The target is an OmpH family outer membrane protein from Bacteroidota.

Target sequence: MQRTLATLTFCAAALFATAQSREIKVVDTDAMRVSATKHTELVHKTVTLDADQRAKVQEVYMNYERQLDGLNQRFEIGGLSKEEREAEMAPQWASLERMVDEQLATILNPEQLGKWQEARR

Starting binder sequence: QRRKTRKEELREMMEWFNQDFEQQLERLENQGDEDDSAVKKVLARFLREQHKSFQRFIRRLLRR

All structures and binding outcomes here are computed predictions, untested by experiment.

## Mutant 1

Arg27Glu + Val42Ile raises predicted affinity, and this mutant becomes the incumbent. On the binder's second helix, Ile42 lies against target Met99, Glu102 and Gln103, as valine did, and its extra carbon may fill that site better. Position 27, on the first helix, stays clear of the target with either side chain, though its charge reversal could also contribute.

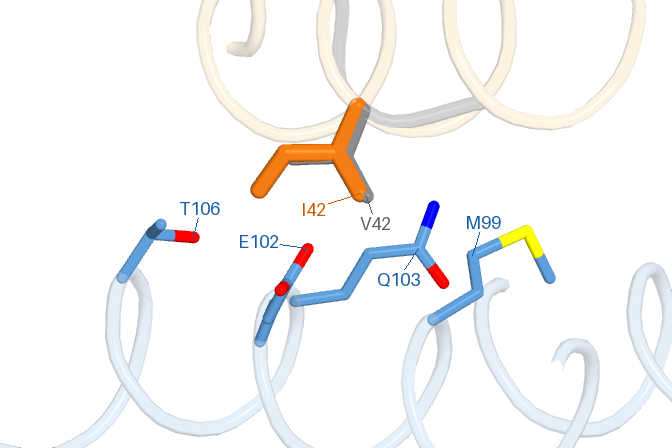
Val42Ile beside target Met99, Glu102, Gln103 and Thr106, with the old side chain gray, the new one orange and target residues blue. Dashes in these pictures mark polar contacts in a single prediction; some don't hold up in repeat predictions, and the text doesn't count them.

## Mutant 2

With Trp16Phe + Phe57Leu, predicted affinity rises, and both mutations are carried forward. Binder Trp16 touched target Arg22 and Ile24 at the start but is disengaged in mutant 1; the smaller Phe16 reaches Ile24 again. On the second helix, Leu57 keeps target Phe75 and Glu88 while giving up Leu80. Compact hydrophobic side chains may fit these sites better, but the two effects cannot be separated.

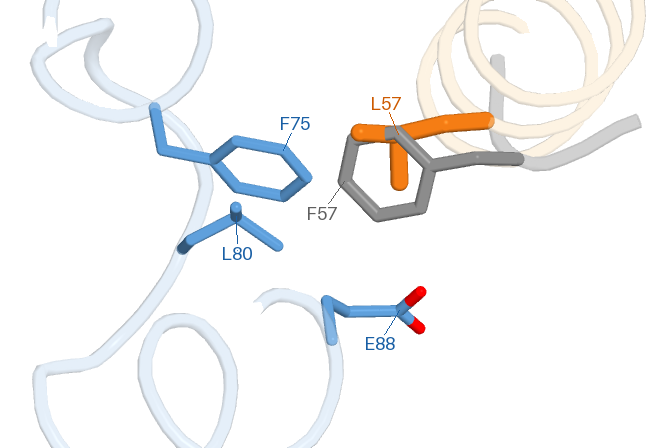
Phe57Leu with target Phe75, Leu80 and Glu88.

## Mutant 3

Phe17Tyr + Leu43Phe + Leu57Phe + Ile58Phe leaves predicted affinity about level, so the incumbent stays. Binder Phe43 adds target Asn63 to its contacts with Gln67 and Met99, binder Phe57 regains target Leu80, and Tyr17 still rests on target Arg74. However, the binder moves, position 58 loses its faint touch on target Ile77, and binder Gln50 loses its hydrogen bond to Arg74. The gains and losses may cancel.

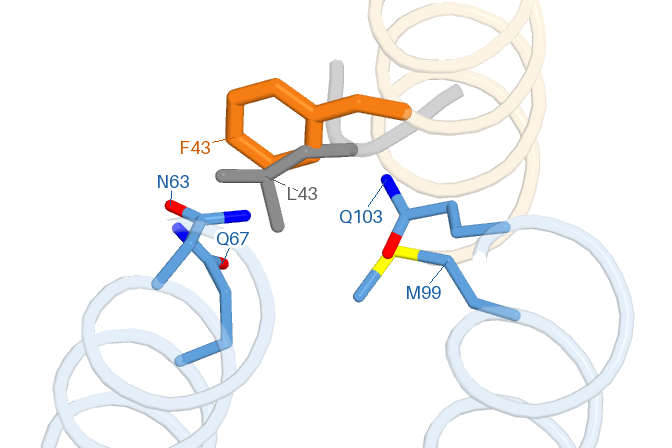
Leu43Phe with target Asn63, Gln67, Met99 and Gln103.

## Mutant 4

Predicted affinity falls sharply with Phe17His + Val39Leu + Phe46Ser + Gln50Asn. Phe46, midway along the binder's second helix, spans target Gln67, Ser95, Leu96 and Met99, whereas serine reaches only Met99. Vacating this partly hydrophobic site is a likely cost. Binder Asn50 also trades hydrogen bonds to target Arg74 and Gln92 for one to Ser95, while His17 and Leu39 keep their predecessors' partners. The repositioned binder gains salt bridges to target Arg74 and Glu84, which do not compensate.

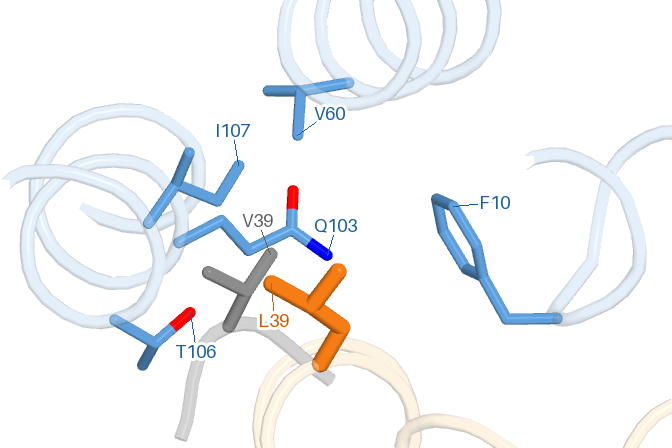
Val39Leu with target Val60, Gln103, Thr106 and Ile107.

## Mutant 5

Gln24Arg + Val39Ile makes little difference to predicted affinity and is not kept. Ile39, early in the binder's second helix, retains target Gln103 and Ile107 and adds Val60. On the first helix, Arg24 gives up a hydrogen bond to target Gln67 and brings positive charge near target Arg74. As the binder resettles, its Asp20 pairs with Arg74, perhaps offsetting that repulsion, and its Gln50 loses the hydrogen bond to target Gln92.

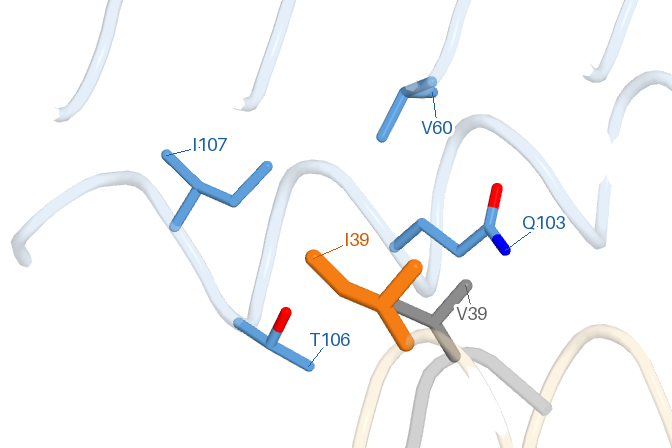
Val39Ile with target Val60, Gln103, Thr106 and Ile107.

## Mutant 6

Phe17Tyr + Gln24Arg lowers predicted affinity. Binder Tyr17 gains contact with target Ile24 and a hydrogen bond to the backbone of target Arg74, while Arg24 preserves the bond to target Gln67. Yet Arg24 again sits near the like charge of Arg74, and binder Phe21 and Gln50 both lose hold of that residue. The disturbance around Arg74 may outweigh the new hydrogen bond in this combination.

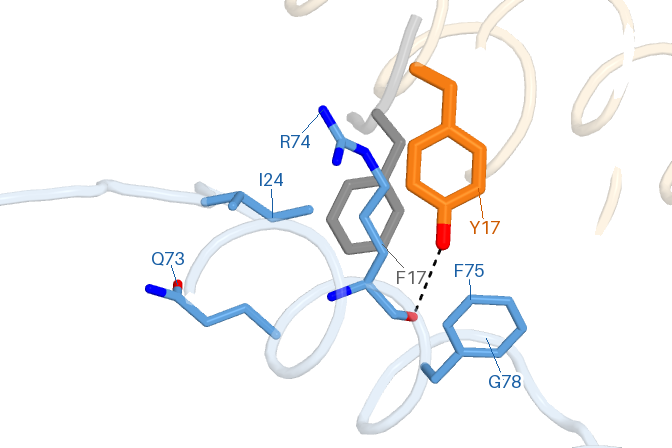
Phe17Tyr with target Ile24, Gln73, Arg74, Phe75 and Gly78.

## Mutant 7

For Phe21Tyr + Asp36Ser + Ser53Thr + Leu57Met, predicted affinity falls steeply. Ser36, in the loop between the binder's helices, loses the salt bridge to target Lys56, and Tyr21 leaves target Arg74. The binder also moves, separating its Ala38 from target Thr106 and breaking the backbone hydrogen bond from its Val39 to target Gln103. Loosening near the loop plausibly costs more than Thr53 and Met57 gain against target Gln92 and Leu80, respectively.

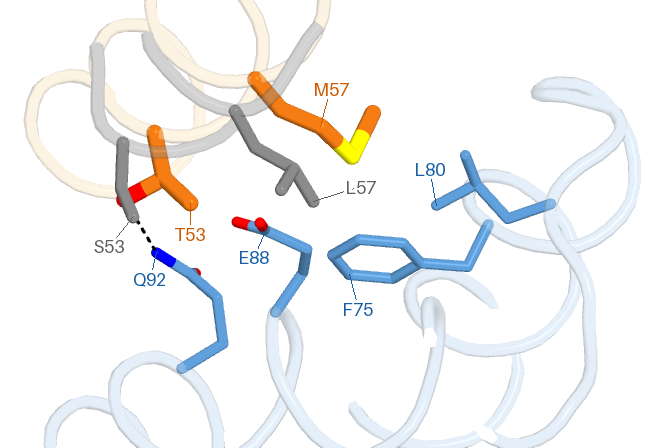
Leu57Met and Ser53Thr with target Phe75, Leu80, Glu88 and Gln92.

## Mutant 8

Phe17Tyr + Phe21Ser + Phe46Trp + Arg60Ser brings a large fall in predicted affinity. Ser60, late in the binder's second helix, cannot replace arginine's salt bridge to target Glu88. Ser21 loses target Arg74, although Tyr17 stays against it. Trp46 occupies the phenylalanine site and hydrogen-bonds to target Ser95, but its bulk may displace its neighbours: binder Ile42 loses target Met99, and binder Leu43 loses target Gln67.

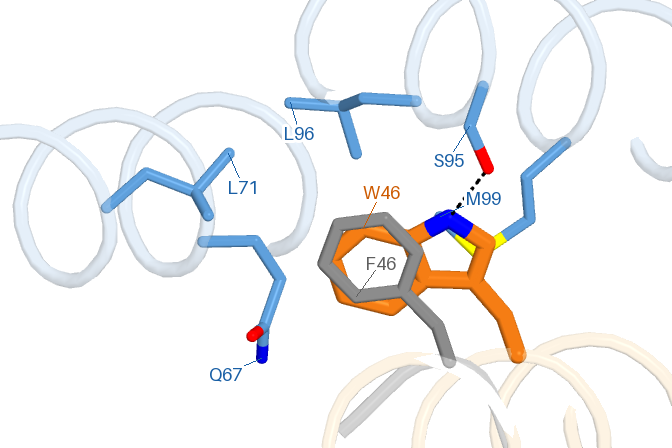
Phe46Trp with target Gln67, Leu71, Ser95, Leu96 and Met99.

## Mutant 9

Predicted affinity falls with Leu10Thr + Met13Trp, both on the binder's first helix. Trp13 keeps target Ile77 and adds Arg22, while Thr10 loses leucine's glancing contact with Ile77. The binder settles differently, without the hydrogen bonds from its Gln24 and Gln50 to target Gln67 and Gln92, respectively. Making room for the large indole may come at the expense of these more distant contacts.

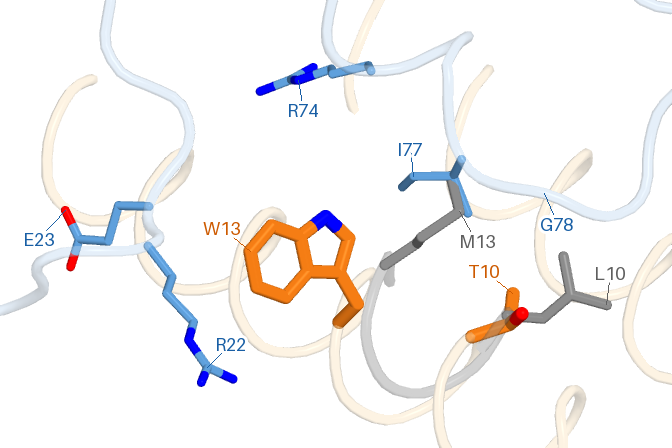
Met13Trp and Leu10Thr with target Arg22, Glu23, Arg74, Ile77 and Gly78.

## Mutant 10

Met13Leu + Asp36Asn + Ala44Glu + Phe54Met holds predicted affinity roughly steady, and the incumbent stands. Binder Leu13 adds target Arg22, binder Met54 adds target Phe75, and Glu44 stays out of the interface. Asn36 only grazes target Lys56, so that salt bridge can go without a net penalty in this setting. Target Arg74 changes partners, releasing binder Phe21 and Gln50 and engaging binder Asp20 and Gln24.

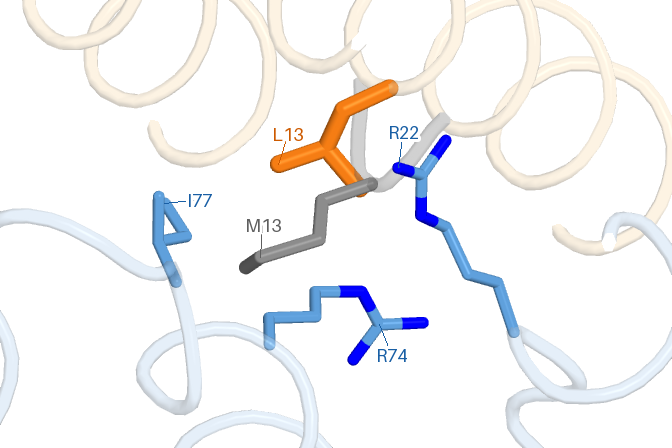
Met13Leu with target Arg22, Arg74 and Ile77.

## Mutant 11

With Asp36Tyr + Ala38Leu, predicted affinity falls. Tyr36 still lies against target Lys56 but has no charge to pair with it, and Leu38 meets target Thr106 just as alanine did. The binder's placement changes, and its Val39, Gln24 and Phe21 lose target Ile107, Gln67 and Arg74, respectively. Extra bulk around the loop may hinder seating, despite new contacts with target Leu71 and Phe75.

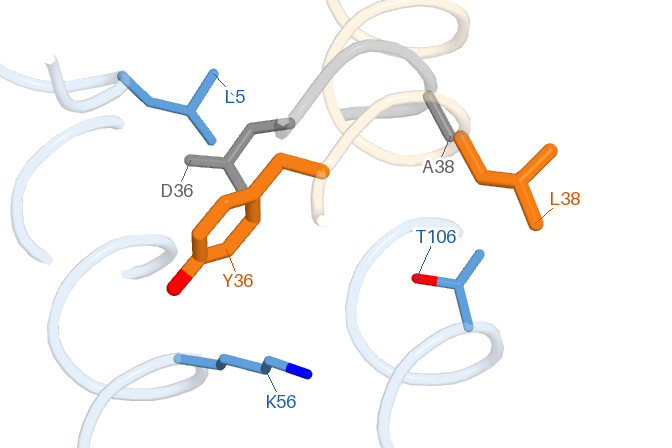
Asp36Tyr and Ala38Leu with target Leu5, Lys56 and Thr106.

## Mutant 12

Ile42Leu + Arg60Asn sends predicted affinity down sharply. Leu42, branched differently from isoleucine, keeps target Glu102 and Gln103 but misses Met99. Asn60 is short and neutral, and the salt bridge to target Glu88 disappears. Binder Val39 and Phe21 also slip off target Ile107 and Arg74. Weakening both ends of the second helix at once may explain the size of the fall.

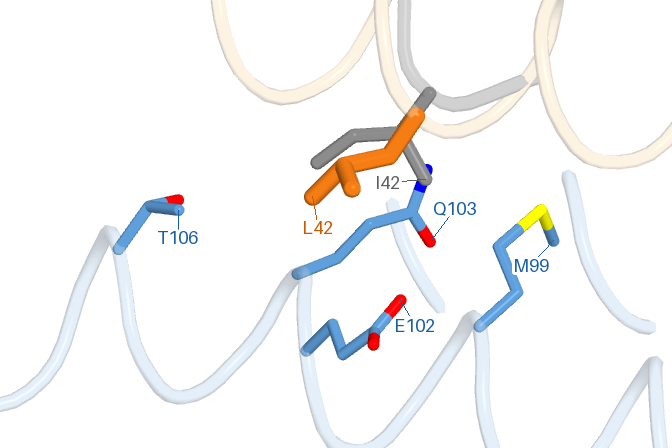
Ile42Leu with target Met99, Glu102, Gln103 and Thr106.

## Mutant 13

Predicted affinity declines with Leu57Phe + Arg60Tyr. Binder Tyr60 finds no lasting partner, so the salt bridge to target Glu88 is again missing. Phe57 keeps Glu88 but moves from target Phe75 to Leu80 and Glu84. In the altered arrangement, binder Arg6 and Glu12 form salt bridges to target Glu84 and Arg22, while binder Met13 leaves target Ile77. Taken with mutants 8 and 12, this suggests that Arg60 matters, though none changes it alone.

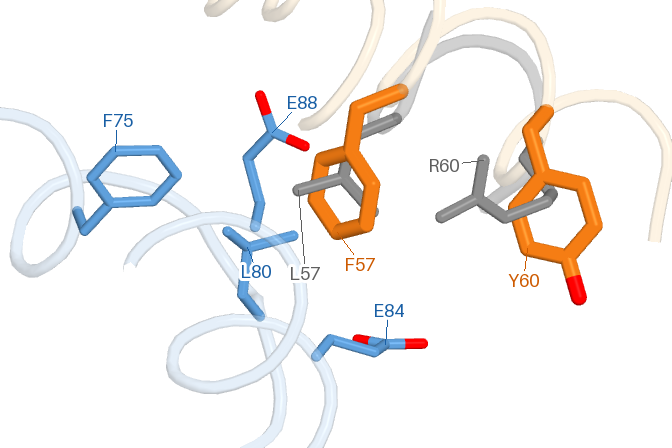
Leu57Phe and Arg60Tyr with target Phe75, Leu80, Glu84 and Glu88.

## Mutant 14

Phe21Tyr + Asp36Gln + Val39Arg + Leu61Val reduces predicted affinity. Target Lys56 loses its acidic partner at binder position 36 and now has the positive Arg39 beside it, probably an unfavourable exchange even though Arg39 retains target Gln103 and Ile107. Tyr21 again fails to hold target Arg74, and Val61 only brushes target Leu80. Hydrogen bonds to target Gln67 and Gln92 also break as the binder moves.

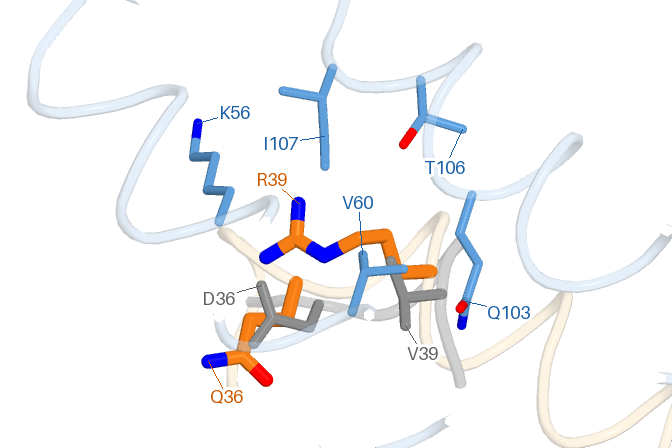
Val39Arg and Asp36Gln with target Lys56, Val60, Gln103, Thr106 and Ile107.

## Mutant 15

With Phe21Gln + Phe46Tyr, predicted affinity drops. Tyr46 touches the same target residues as phenylalanine, but its hydroxyl gains no hydrogen bond and may be costly to bury near target Leu96 and Met99. Gln21 loses target Arg74, as does binder Gln50, while binder Asp20 gains a salt bridge to it. Either mutation could be responsible.

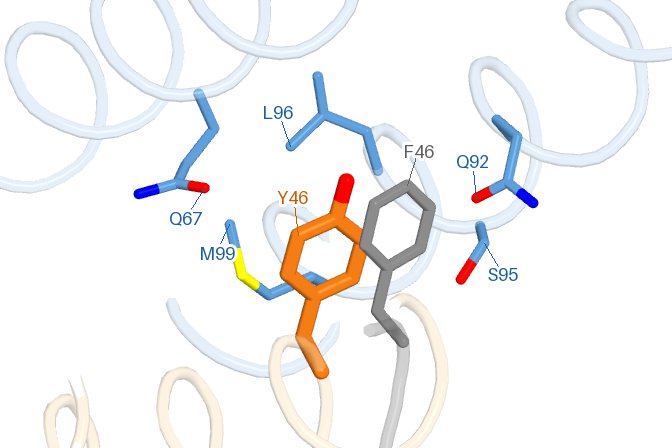
Phe46Tyr with target Gln67, Gln92, Ser95, Leu96 and Met99.

## Mutant 16

Arg45Met + Arg64Asp causes a steep fall in predicted affinity. Met45 loses the salt bridge to target Glu102. At the binder's C-terminus, Asp64 loses both the salt bridge to target Glu84 and a hydrogen bond to the backbone of target Gly79. Neither replacement finds another partner, and hydrogen bonds to target Gln67 and Gln92 also go. The arginines appear to help hold the second helix in register along the target's acidic residues.

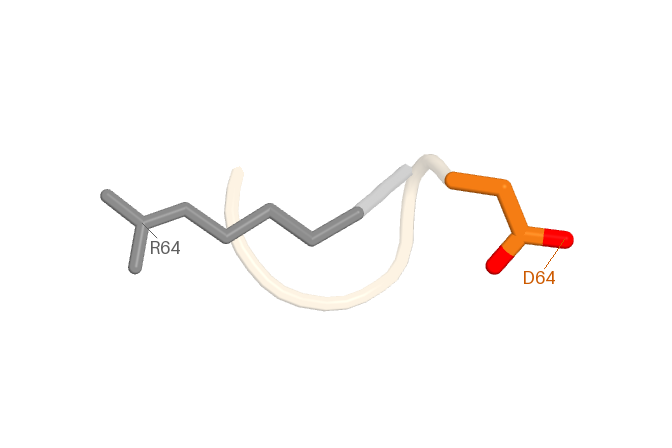
Arg64Asp, with the old binder laid onto the new pose and no target residue near enough to draw.

## Mutant 17

Predicted affinity falls for Phe21Trp + Asp36Arg. Trp21 maintains the contact with target Arg74, whereas Arg36 loses all contact with target Lys56, including the salt bridge. With other contacts unchanged, charge reversal near that lysine is the simplest explanation, although a cost from the larger ring cannot be excluded.

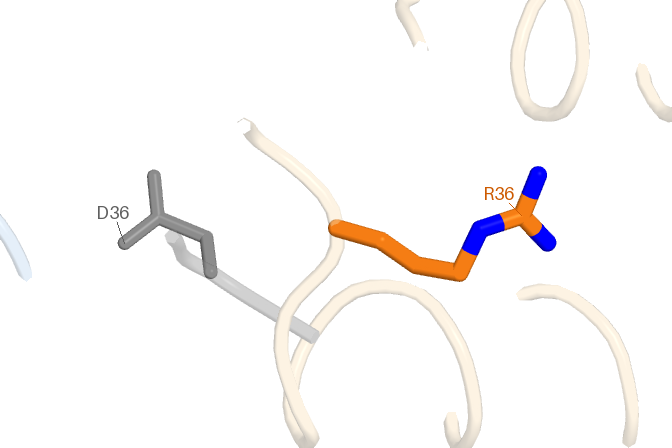
Asp36Arg, with the old binder superimposed on the new pose and no target residue within drawing range.

## Mutant 18

Glu12Asp + Phe17Tyr + Gln24Arg + Phe54Leu raises predicted affinity, and all four mutations enter the incumbent. Tyr17 hydrogen-bonds to target Arg22 and the backbone of target Arg74. Arg24 keeps the bond to target Gln67 and lies along Arg74, where a salt bridge from binder Asp20 may ease the repulsion. Leu54 adds target Phe75, and binder Leu57 gains target Ile77. Binder Phe21 and Gln50 release Arg74, and Gln50 also loses target Gln92.

Mutant 6 had Phe17Tyr + Gln24Arg alone and fared worse, so the reversal depends on Glu12Asp, Phe54Leu or both. Since Asp12 does not engage the target, a reasonable inference is that the smaller Leu54 lets its neighbours settle around Arg74.

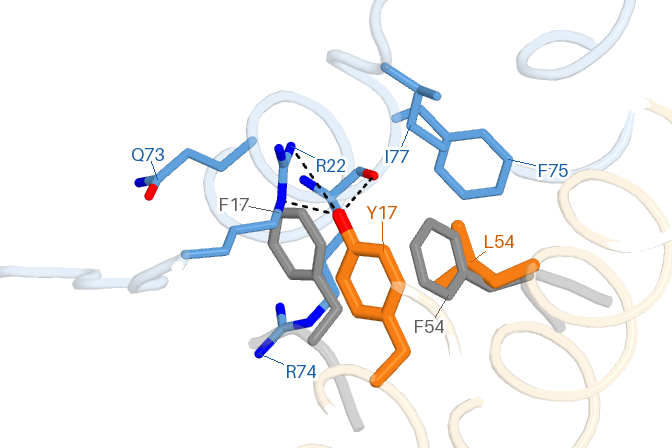
Phe17Tyr and Phe54Leu with target Arg22, Gln73, Arg74, Phe75 and Ile77.

## What the predictions favour

Mutant 18 is the best design overall, with predicted affinity far above the start. It carries Glu12Asp + Trp16Phe + Phe17Tyr + Gln24Arg + Arg27Glu + Val42Ile + Phe54Leu + Phe57Leu.

Final binder sequence: QRRKTRKEELRDMMEFYNQDFEQRLEELENQGDEDDSAVKKILARFLREQHKSLQRLIRRLLRR

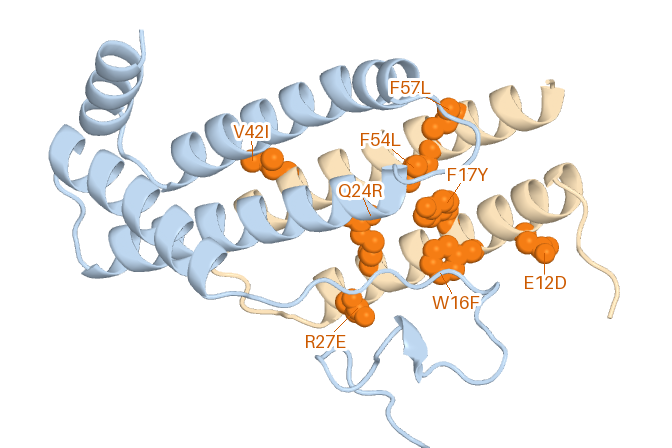
The final complex, with the target pale blue, the binder pale orange and side chains that differ from the start as orange spheres.

Every mutant combines mutations, so preferences at single positions are inferences. The predictions favour a hydrophobic stripe along the binder's second helix: valine or isoleucine at 39 against target Gln103, Ile42 and Leu43 around target Met99, Phe46 beside target Leu96, and leucines at 54 and 57 against target Phe75. Alongside it, they favour binder arginines at 45, 60 and 64, paired with target Glu102, Glu88 and Glu84, respectively.

On the first helix, they favour methionine or leucine at 13 against target Ile77, and Phe16 against target Ile24. Binder Tyr17, Asp20 and Arg24 suit target Arg74 as a group, with a benefit seen only alongside Asp12 and Leu54. Binder Phe21 and Asp36 are sensible to retain, although neither holds a steady contact in the final model: every mutant replacing them loses predicted affinity except the one containing Asn36.

The predictions argue against removing the second helix's salt-bridging arginines, making binder position 46 smaller, more polar or bulkier, and placing positive charge near target Lys56. Larger side chains at binder positions 13, 36 and 38 also warrant caution, because they come with lost contacts elsewhere along the interface.